# An antibody Fv against an Acidobacteriota L7Ae-family protein

The starting design is an antibody Fv whose two chains sit against helices and loops of a ribosomal protein L7Ae/L30e/S12e/Gadd45 domain-containing protein from an Acidobacteriota bacterium.

Target: MTKDQAVASPETLFGFAVRARILLVGRDNIARARGRLHFVLVTEDLSANSRDEILEDFRHYPVVACYTSAELEKLLGVRNTKVVGFRKSTLAQSIYLALKEHRIHSPA

Starting design: VH: QVQLQQSGSELVRPGASVKLSCKASGYTFTNYFMHWVKQRPGQGLEWIGTIYFSDGGTYYDEKFKNKATLTVDTSSSTAFMQLSSLTSEDSAVYFCTREPVLPEEGPGLQYWGQGTLVTVSA VL: QAVVTQESALTTSPGETVTLTCRSSTGAIDEENSVNWVQEKPDHFFTGLIGDTNKRLPGVPARFSGSLIGHKAALTITGAQTEDESVYFCALLNGVTAVFGGGTKLTVL

The two are predicted to dock like this:
């Protein structure tokens, strides 16, 4: 039955994430969240060197690489943003699951 | 003490609409989802949809998209569910329950309303 | 939408340990899922027991615990009491959605 797969799309979940204010924009804000993050999202249009720096900075958090910066602006309303943190919540957990195939780092 | 107070039972005719309410008291924050749940005898619990209390954003189970309409009045701390085009299959007890967005504001589905009985009869 | 399955009924005795289970049709329940357990007492009196799979809610007796067993969520009552006779629902919370099981009627004789 088709309705047994009515899990909310990533776009819908991101809309609620903005409304419920679980987003942390930028490396400084994410770093200050210490222990309250569920995961970090980086955009696909980062250079390899920039990505490596972010992975080292946030090695204690799961990291997902998905969307360009332009796509992230459409989804989240954030400009010129390549790194976003998600606060611990059931909503963040569901987004993390929805982006499962885009995970690039899982801490030990 | 947190309480969810639901409106009284309803006896309605097929084809009519009914609007149920769920008033929250005992806390002042609005950063939570209010879920609505249907219980028919022997059928367990069916999730209808959710509303983000702070701004009224909604998400519905596909089965209820054309049946239920969720709204909020933040000034009275009250959530509403309107059921339209009622049939005998809509006869049930309906519950509200809240889910805070952030875990430090409260755990999961701790508090439930007492239920509102809706009976659809010719 | 996922189907969540629970035992329809279980019987135990005072002092015994009983485990109720919760399974999802869409796959294993694991650490990346959020499961709630809810108790229904007579006259539709619902209250939460467990949130986020294993977090006991305020005021809930220590004999109630939530866990993962294999690919299922579990509610364990260690030292069941007669007042634990109730219907127990699990709910799989997926951000803005909730999927409830059919409920387990627990009888304590």

Every structure and binding outcome here comes from computation, not experiment. Binder residues are labelled VH or VL and numbered sequentially along each chain, rather than by an antibody scheme.

VH F33, Y52 and Y59 gather with VL V96 around the target's helical F16. VH Y52 also lies against target R19 and A20, and VH D55 forms a salt bridge with that arginine. In CDR-H3, VH E99 hydrogen-bonds to target T90, VH V101 rests on target A20, and VH L102 and E104 meet the target's strand residue R87 through packing and a salt bridge, respectively.

VL E32 engages target Q93, Y96 and R103, while the backbones of VL N94 and G95 hydrogen-bond to target S94. The VL N-terminus pairs with the backbone of target D4. This design is the current lead until another outranks it.

## VH P103->D

With VH P103->D in CDR-H3, predicted binding is stronger. Proline only grazes the target loop at K88 and S89. Aspartate packs against both and makes a main-chain hydrogen bond with target K88, while VH L102 gains contact with target I22. Proline lacks an amide hydrogen and restricts the backbone, so removing it may matter more than adding a charge. This design becomes the current lead.

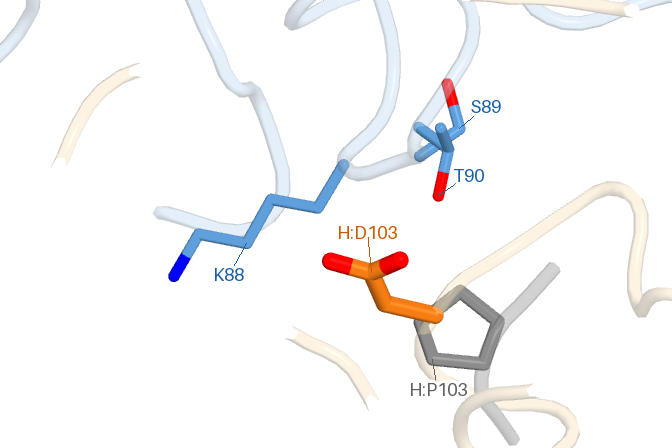
VH P103->D beside target K88, S89 and T90, with the old side chain gray, the new one orange and target residues blue. In every panel, a dashed line is a polar contact in that particular model; some don't hold up in repeat predictions, and the text doesn't count them.

## VL G95->T

The CDR-L3 substitution VL G95->T ranks far lower than the current lead. Threonine keeps glycine's backbone hydrogen bond to target S94, adds another through its side chain, and packs against target L13, L91 and S94. These apparent gains do not explain the result. The loop may need glycine's small size or backbone freedom, and glycine stays.

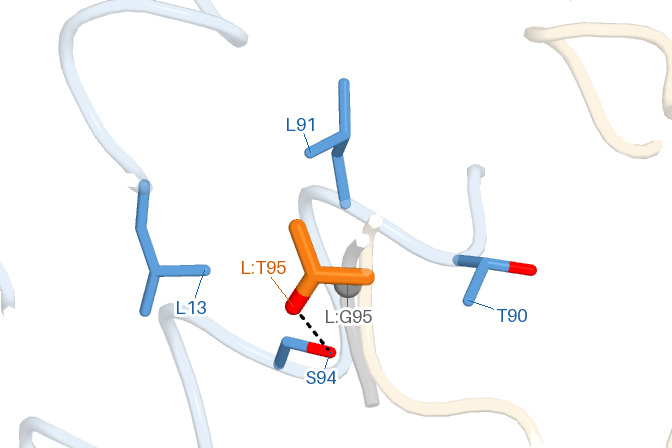
VL G95->T with target L13, T90, L91 and S94.

## VL N33->T

VL N33->T, in CDR-L1, leaves predicted binding essentially unchanged. The asparagine's backbone hydrogen-bonds to target Q93, whereas threonine makes no persistent contact. That bond therefore seems to contribute little. The substitution is not carried forward.

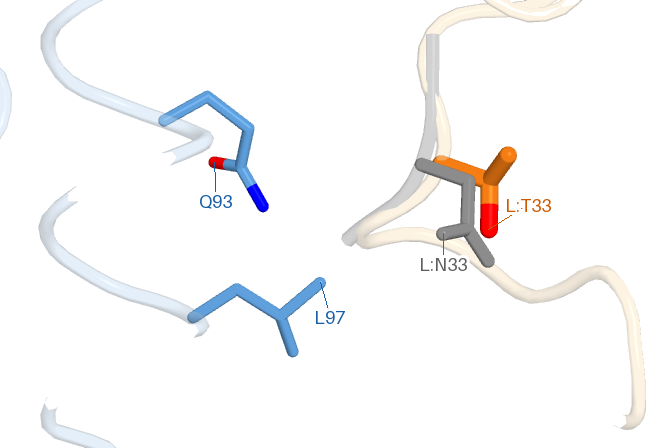
VL N33->T near target Q93 and L97.

## VH T58->M

A design with VH T58->M ranks about level with the current lead. Both residues merely brush target F16, so the longer, more hydrophobic side chain apparently finds nothing more to bury. Threonine remains at this CDR-H2 position.

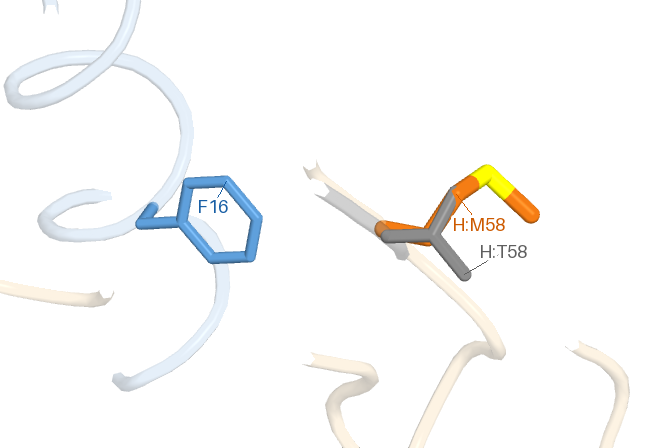
VH T58->M near target F16.

## VH L102->P

After VH L102->P, the modelled interface deteriorates sharply. Proline packs against target I22 and R87 as leucine does, and VH E104 even gains contact with target R36, so the contacts offer no clear cause. Proline may constrain CDR-H3 right beside its main-chain bond to target K88. The current lead keeps leucine.

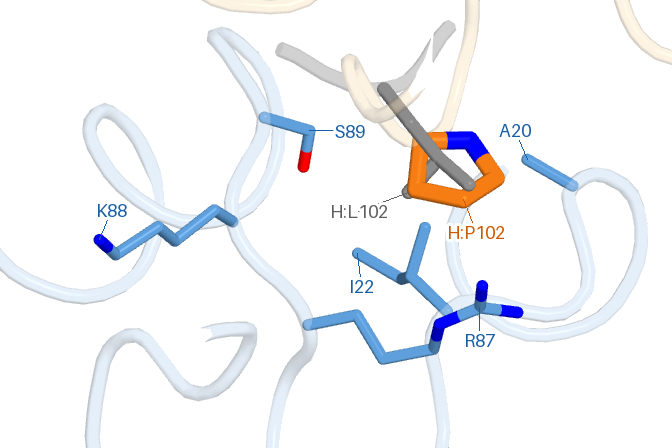
VH L102->P among target A20, I22, R87, K88 and S89.

## VH L102->I and VL T97->L

Combining VH L102->I with VL T97->L makes the design less likely to bind, by the model. Isoleucine retains the packing on target I22 and R87. VL position 97 stays peripheral, skimming target Q5 and A8 instead of A6 and A8, while VL N94 gains a hydrogen bond to the backbone of target A6 and contact with target V7.

Isoleucine branches close to the backbone and might, like proline, restrict the loop. However, the decline cannot be assigned to either substitution, and neither is kept.

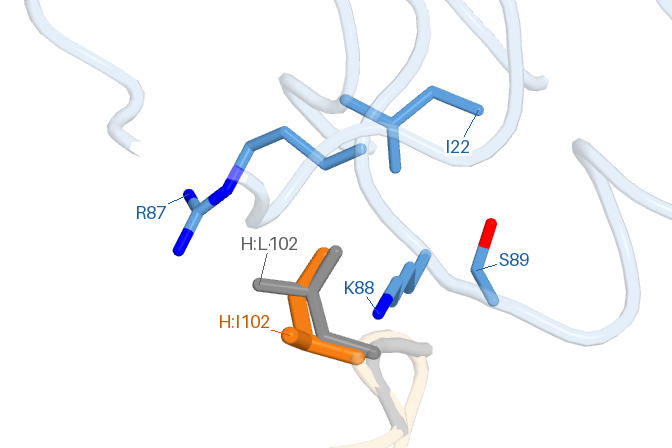
VH L102->I with target I22, R87, K88 and S89.

## VL G95->H

Predicted binding is much weaker with VL G95->H. Glycine's backbone hydrogen-bonds to target S94, but the histidine design yields no reliable bound arrangement, so its contacts cannot be interpreted. Together with the threonine result, this suggests little room for a side chain here. The current lead is unchanged.

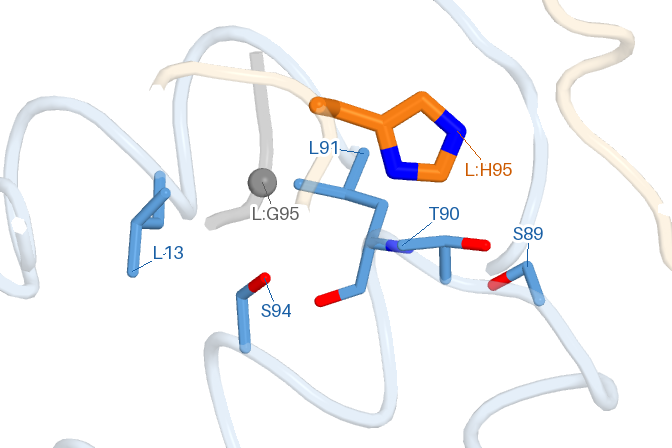
VL G95->H with target L13, S89, T90, L91 and S94.

## VH Y52->N

The design carrying VH Y52->N ranks lower. Tyrosine spreads across target F16, R19 and A20, whereas asparagine leaves the phenylalanine and scarcely reaches the other two. VH F33 picks up contact with target A20, apparently without compensating. A broad ring probably covers this stretch of helix better than a short polar amide can, and tyrosine is retained.

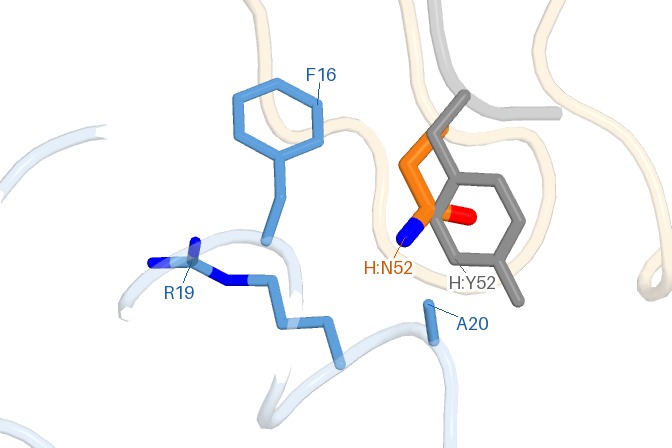
VH Y52->N beside target F16, R19 and A20.

## VL V96->Y

With VL V96->Y, the modelled interface deteriorates. Valine packs on target F16, and tyrosine extends that contact to target A8, T12 and L13. Meanwhile, VH Y59 loses its hold on target A8 and T12. The new ring seems to compete with an existing one for the same surface, so the substitution is set aside.

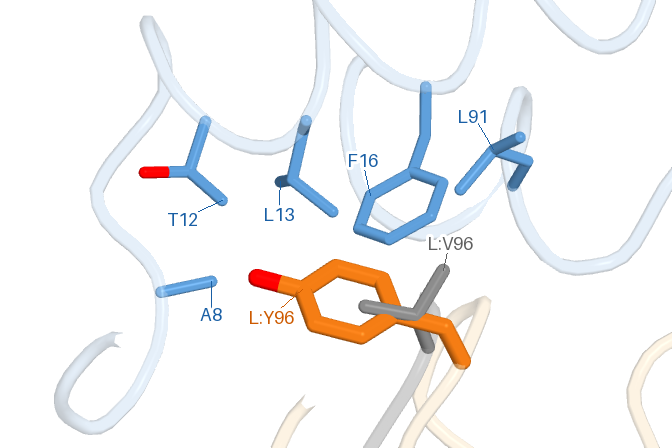
VL V96->Y among target A8, T12, L13, F16 and L91.

## VL N33->F

VL N33->F weakens predicted binding. Phenylalanine preserves the backbone hydrogen bond to target Q93 and adds packing against target L97, so no lost contact accounts for the decline. Since the small threonine is tolerated here, bulk may be the difficulty. Asparagine stays.

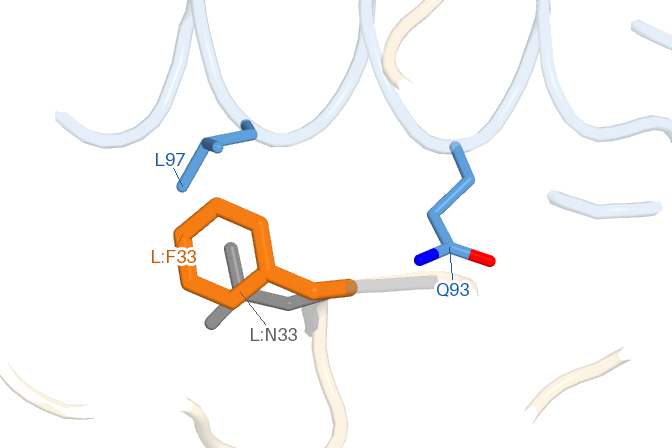
VL N33->F beside target Q93 and L97.

## VL N94->G

The design with VL N94->G is more likely to bind, by the model. In the current lead, the asparagine side chain hydrogen-bonds to target S94, and glycine reaches that same serine through its backbone. With no new partner gained, the benefit may come from a more flexible CDR-L3 that settles more comfortably against the helix. This design takes over as the current lead.

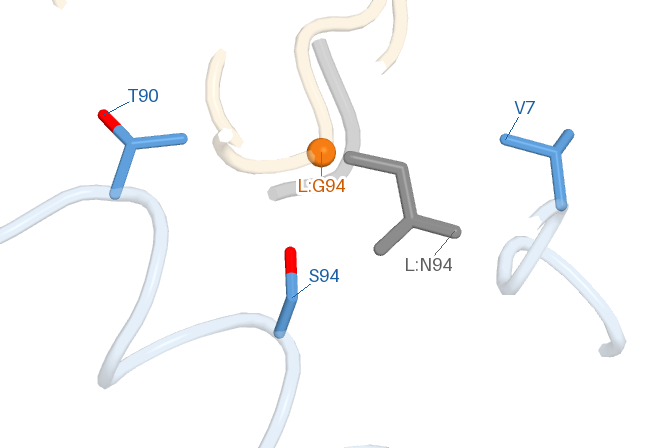
VL N94->G with target V7, T90 and S94.

## VH Y59->W

Introducing VH Y59->W gives weaker predicted binding. Tyrosine spans target A8, T12 and F16, while tryptophan keeps the first two and loses the phenylalanine. The larger ring presumably cannot sit at the same angle, so aromatic character alone seems insufficient. Tyrosine is kept.

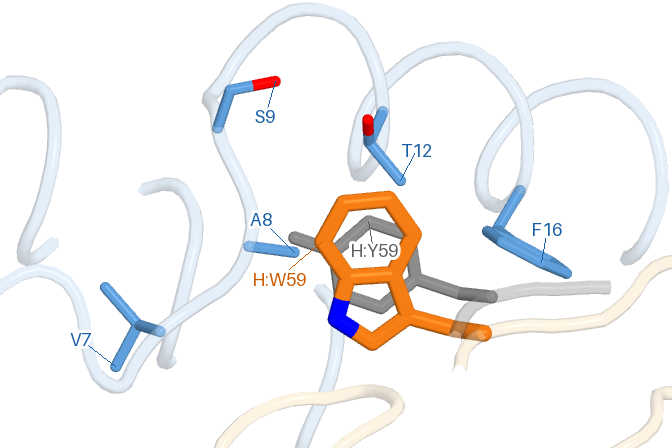
VH Y59->W with target V7, A8, S9, T12 and F16.

## VL S34->I

The ranking hardly moves with VL S34->I. Serine only just reaches target T90, whereas isoleucine packs against target T90 and Q93. Contact with target I22 also passes from VH L102 to VH V101. Isoleucine cannot hydrogen-bond through its side chain, which may explain why covering these polar residues earns little. The current lead stands.

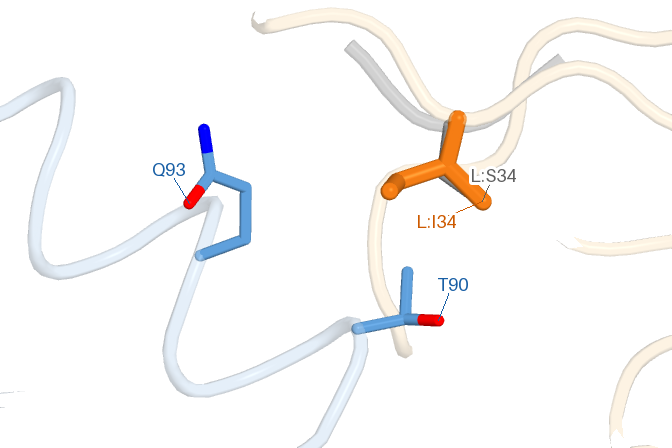
VL S34->I beside target T90 and Q93.

## VH F33->M and VL G94->D

Together, VH F33->M and VL G94->D make the design far less likely to bind, by the model. In the current lead, the phenylalanine packs on target F16 and the glycine backbone bonds to target S94. The new design has no dependable docked structure. Losing the aromatic ring, putting a charged side chain into CDR-L3, or both could be responsible. Neither substitution goes forward.

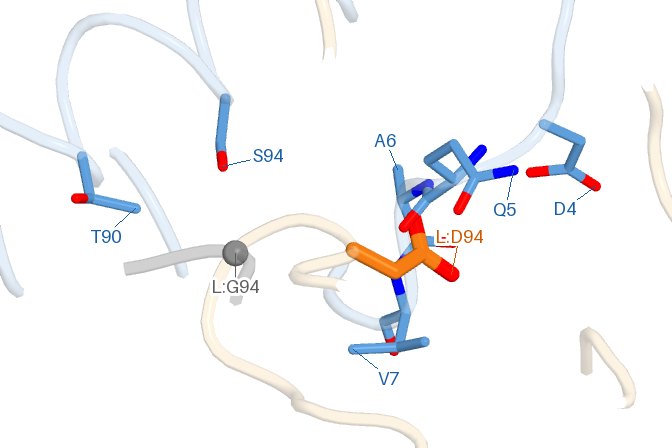
VL G94->D, laid onto the earlier design's pose, with target D4, Q5, A6, V7, T90 and S94.

## VL G95->F

VL G95->F drops the design far down the ranking. In the current lead, glycine sits in light contact with target T90, L91 and S94. Phenylalanine packs against target L13, F16 and L91, but the Fv shifts: VH D55 loses its packing on target R19, and VH Y59 leaves target A8 and T12. The ring appears to fit only by displacing the binder, consistent with the tight space inferred from threonine and histidine. Glycine remains.

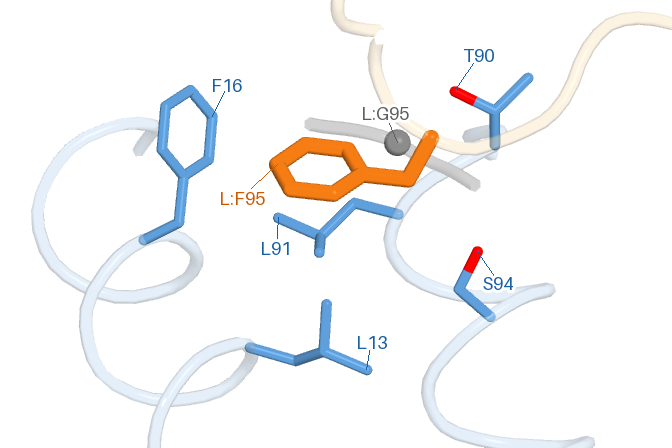
VL G95->F among target L13, F16, T90, L91 and S94.

## VH D103->F and VL S34->N

When VH D103->F is paired with VL S34->N, the modelled interface improves. Phenylalanine retains the main-chain bond to target K88 and the packing on target K88 and S89, then extends over target T90 and Q93. Asparagine turns serine's glancing contact into hydrogen bonds with target T90 and Q93 and packs against the glutamine. VL D52 also gains a hydrogen bond to target Q93, while VL G94 loses its bond to target S94.

A ring covering this polar patch and an amide bonding to it plausibly complement each other, although their contributions cannot be separated. Both enter the current lead.

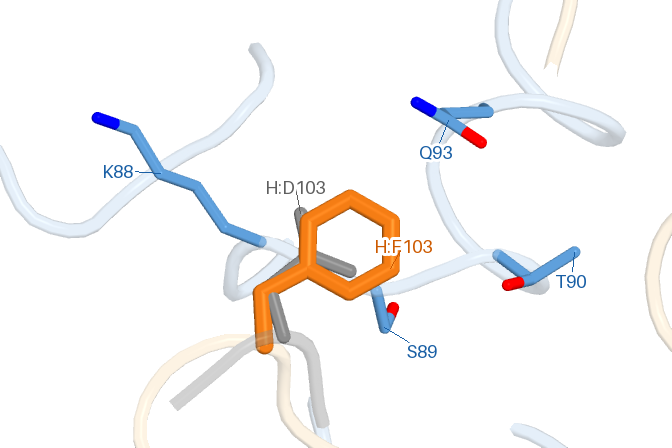
VH D103->F with target K88, S89, T90 and Q93.

## VH T58->I

VH T58->I makes no appreciable difference to predicted binding. Isoleucine, like threonine, sits at the fringe of target F16, and VH Y52 loses its packing on that ring without an evident penalty. As with methionine, added hydrophobicity seems to achieve little here, and threonine stays.

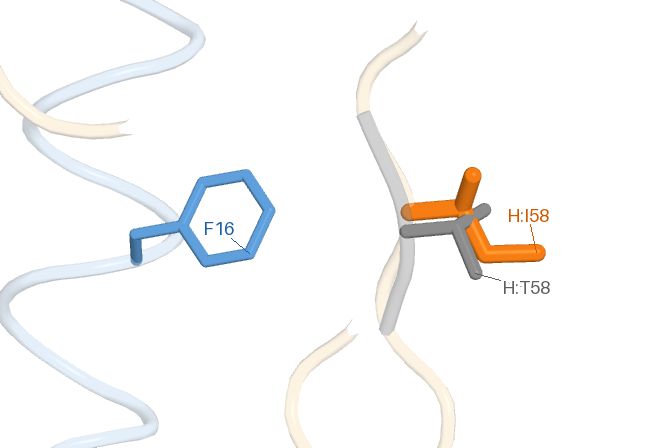
VH T58->I near target F16.

## VH N31->M and VH Y52->D

Predicted binding is far weaker with VH N31->M and VH Y52->D together. In the current lead, asparagine hydrogen-bonds to the backbone of target A20, and tyrosine covers target F16, R19 and A20. Neither replacement holds a lasting contact. The Fv moves, and VL E32 loses its packing on target L97 and its salt bridge with target R103.

The earlier asparagine result at VH 52 makes the missing ring a plausible contributor, but the methionine may share responsibility. Both substitutions are dropped.

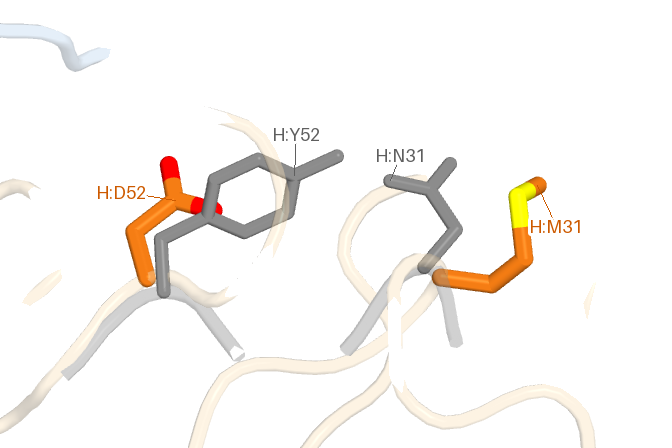
VH Y52->D and VH N31->M, with the old binder laid onto the new pose and no target residue close enough to be drawn.

## The resulting design

The best design overall carries VH P103->F (by way of aspartate), VL N94->G and VL S34->N. It ranks far higher than the starting design, and its interface is predicted with confidence.

Final design: VH: QVQLQQSGSELVRPGASVKLSCKASGYTFTNYFMHWVKQRPGQGLEWIGTIYFSDGGTYYDEKFKNKATLTVDTSSSTAFMQLSSLTSEDSAVYFCTREPVLFEEGPGLQYWGQGTLVTVSA VL: QAVVTQESALTTSPGETVTLTCRSSTGAIDEENNVNWVQEKPDHFFTGLIGDTNKRLPGVPARFSGSLIGHKAALTITGAQTEDESVYFCALLGGVTAVFGGGTKLTVL

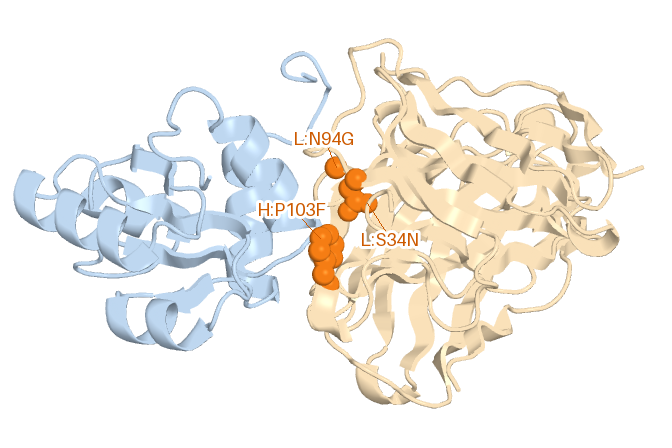
The whole final complex, with the target pale blue, the binder pale orange and side chains that differ from the start as orange spheres.

## What this target wants from a binder

Around target F16, R19 and A20, the predictions favor a closely fitted hydrophobic cluster, with tyrosines at VH 52 and 59 and a compact valine at VL 96. VH F33 completes it, although that position is never changed alone.

Along target R87 to T90, they favor leucine at VH 102 and a residue at VH 103 that can pair with the backbone of target K88, as aspartate and phenylalanine both do. The highest-ranked combination places phenylalanine there and asparagine at VL 34, whose amide bonds to target T90 and Q93. Beside target S94, glycine is preferred at VL 94 and especially at VL 95.

Acidic residues meet the target's arginines: VH D55 with R19, VH E104 with R87 and VL E32 with R103. These modelled salt bridges are present in both the starting and final designs, but no substitution tests them. Hydrophobic replacements at VH 58 bring no predicted gain.

The predictions argue against proline at VH 102 or 103, a side chain at VL 95, a short polar residue at VH 52, and larger rings at VH 59, VL 33 or VL 96. They favor side chains that fit the available space and leave neighboring contacts intact, even over those that touch more of the target.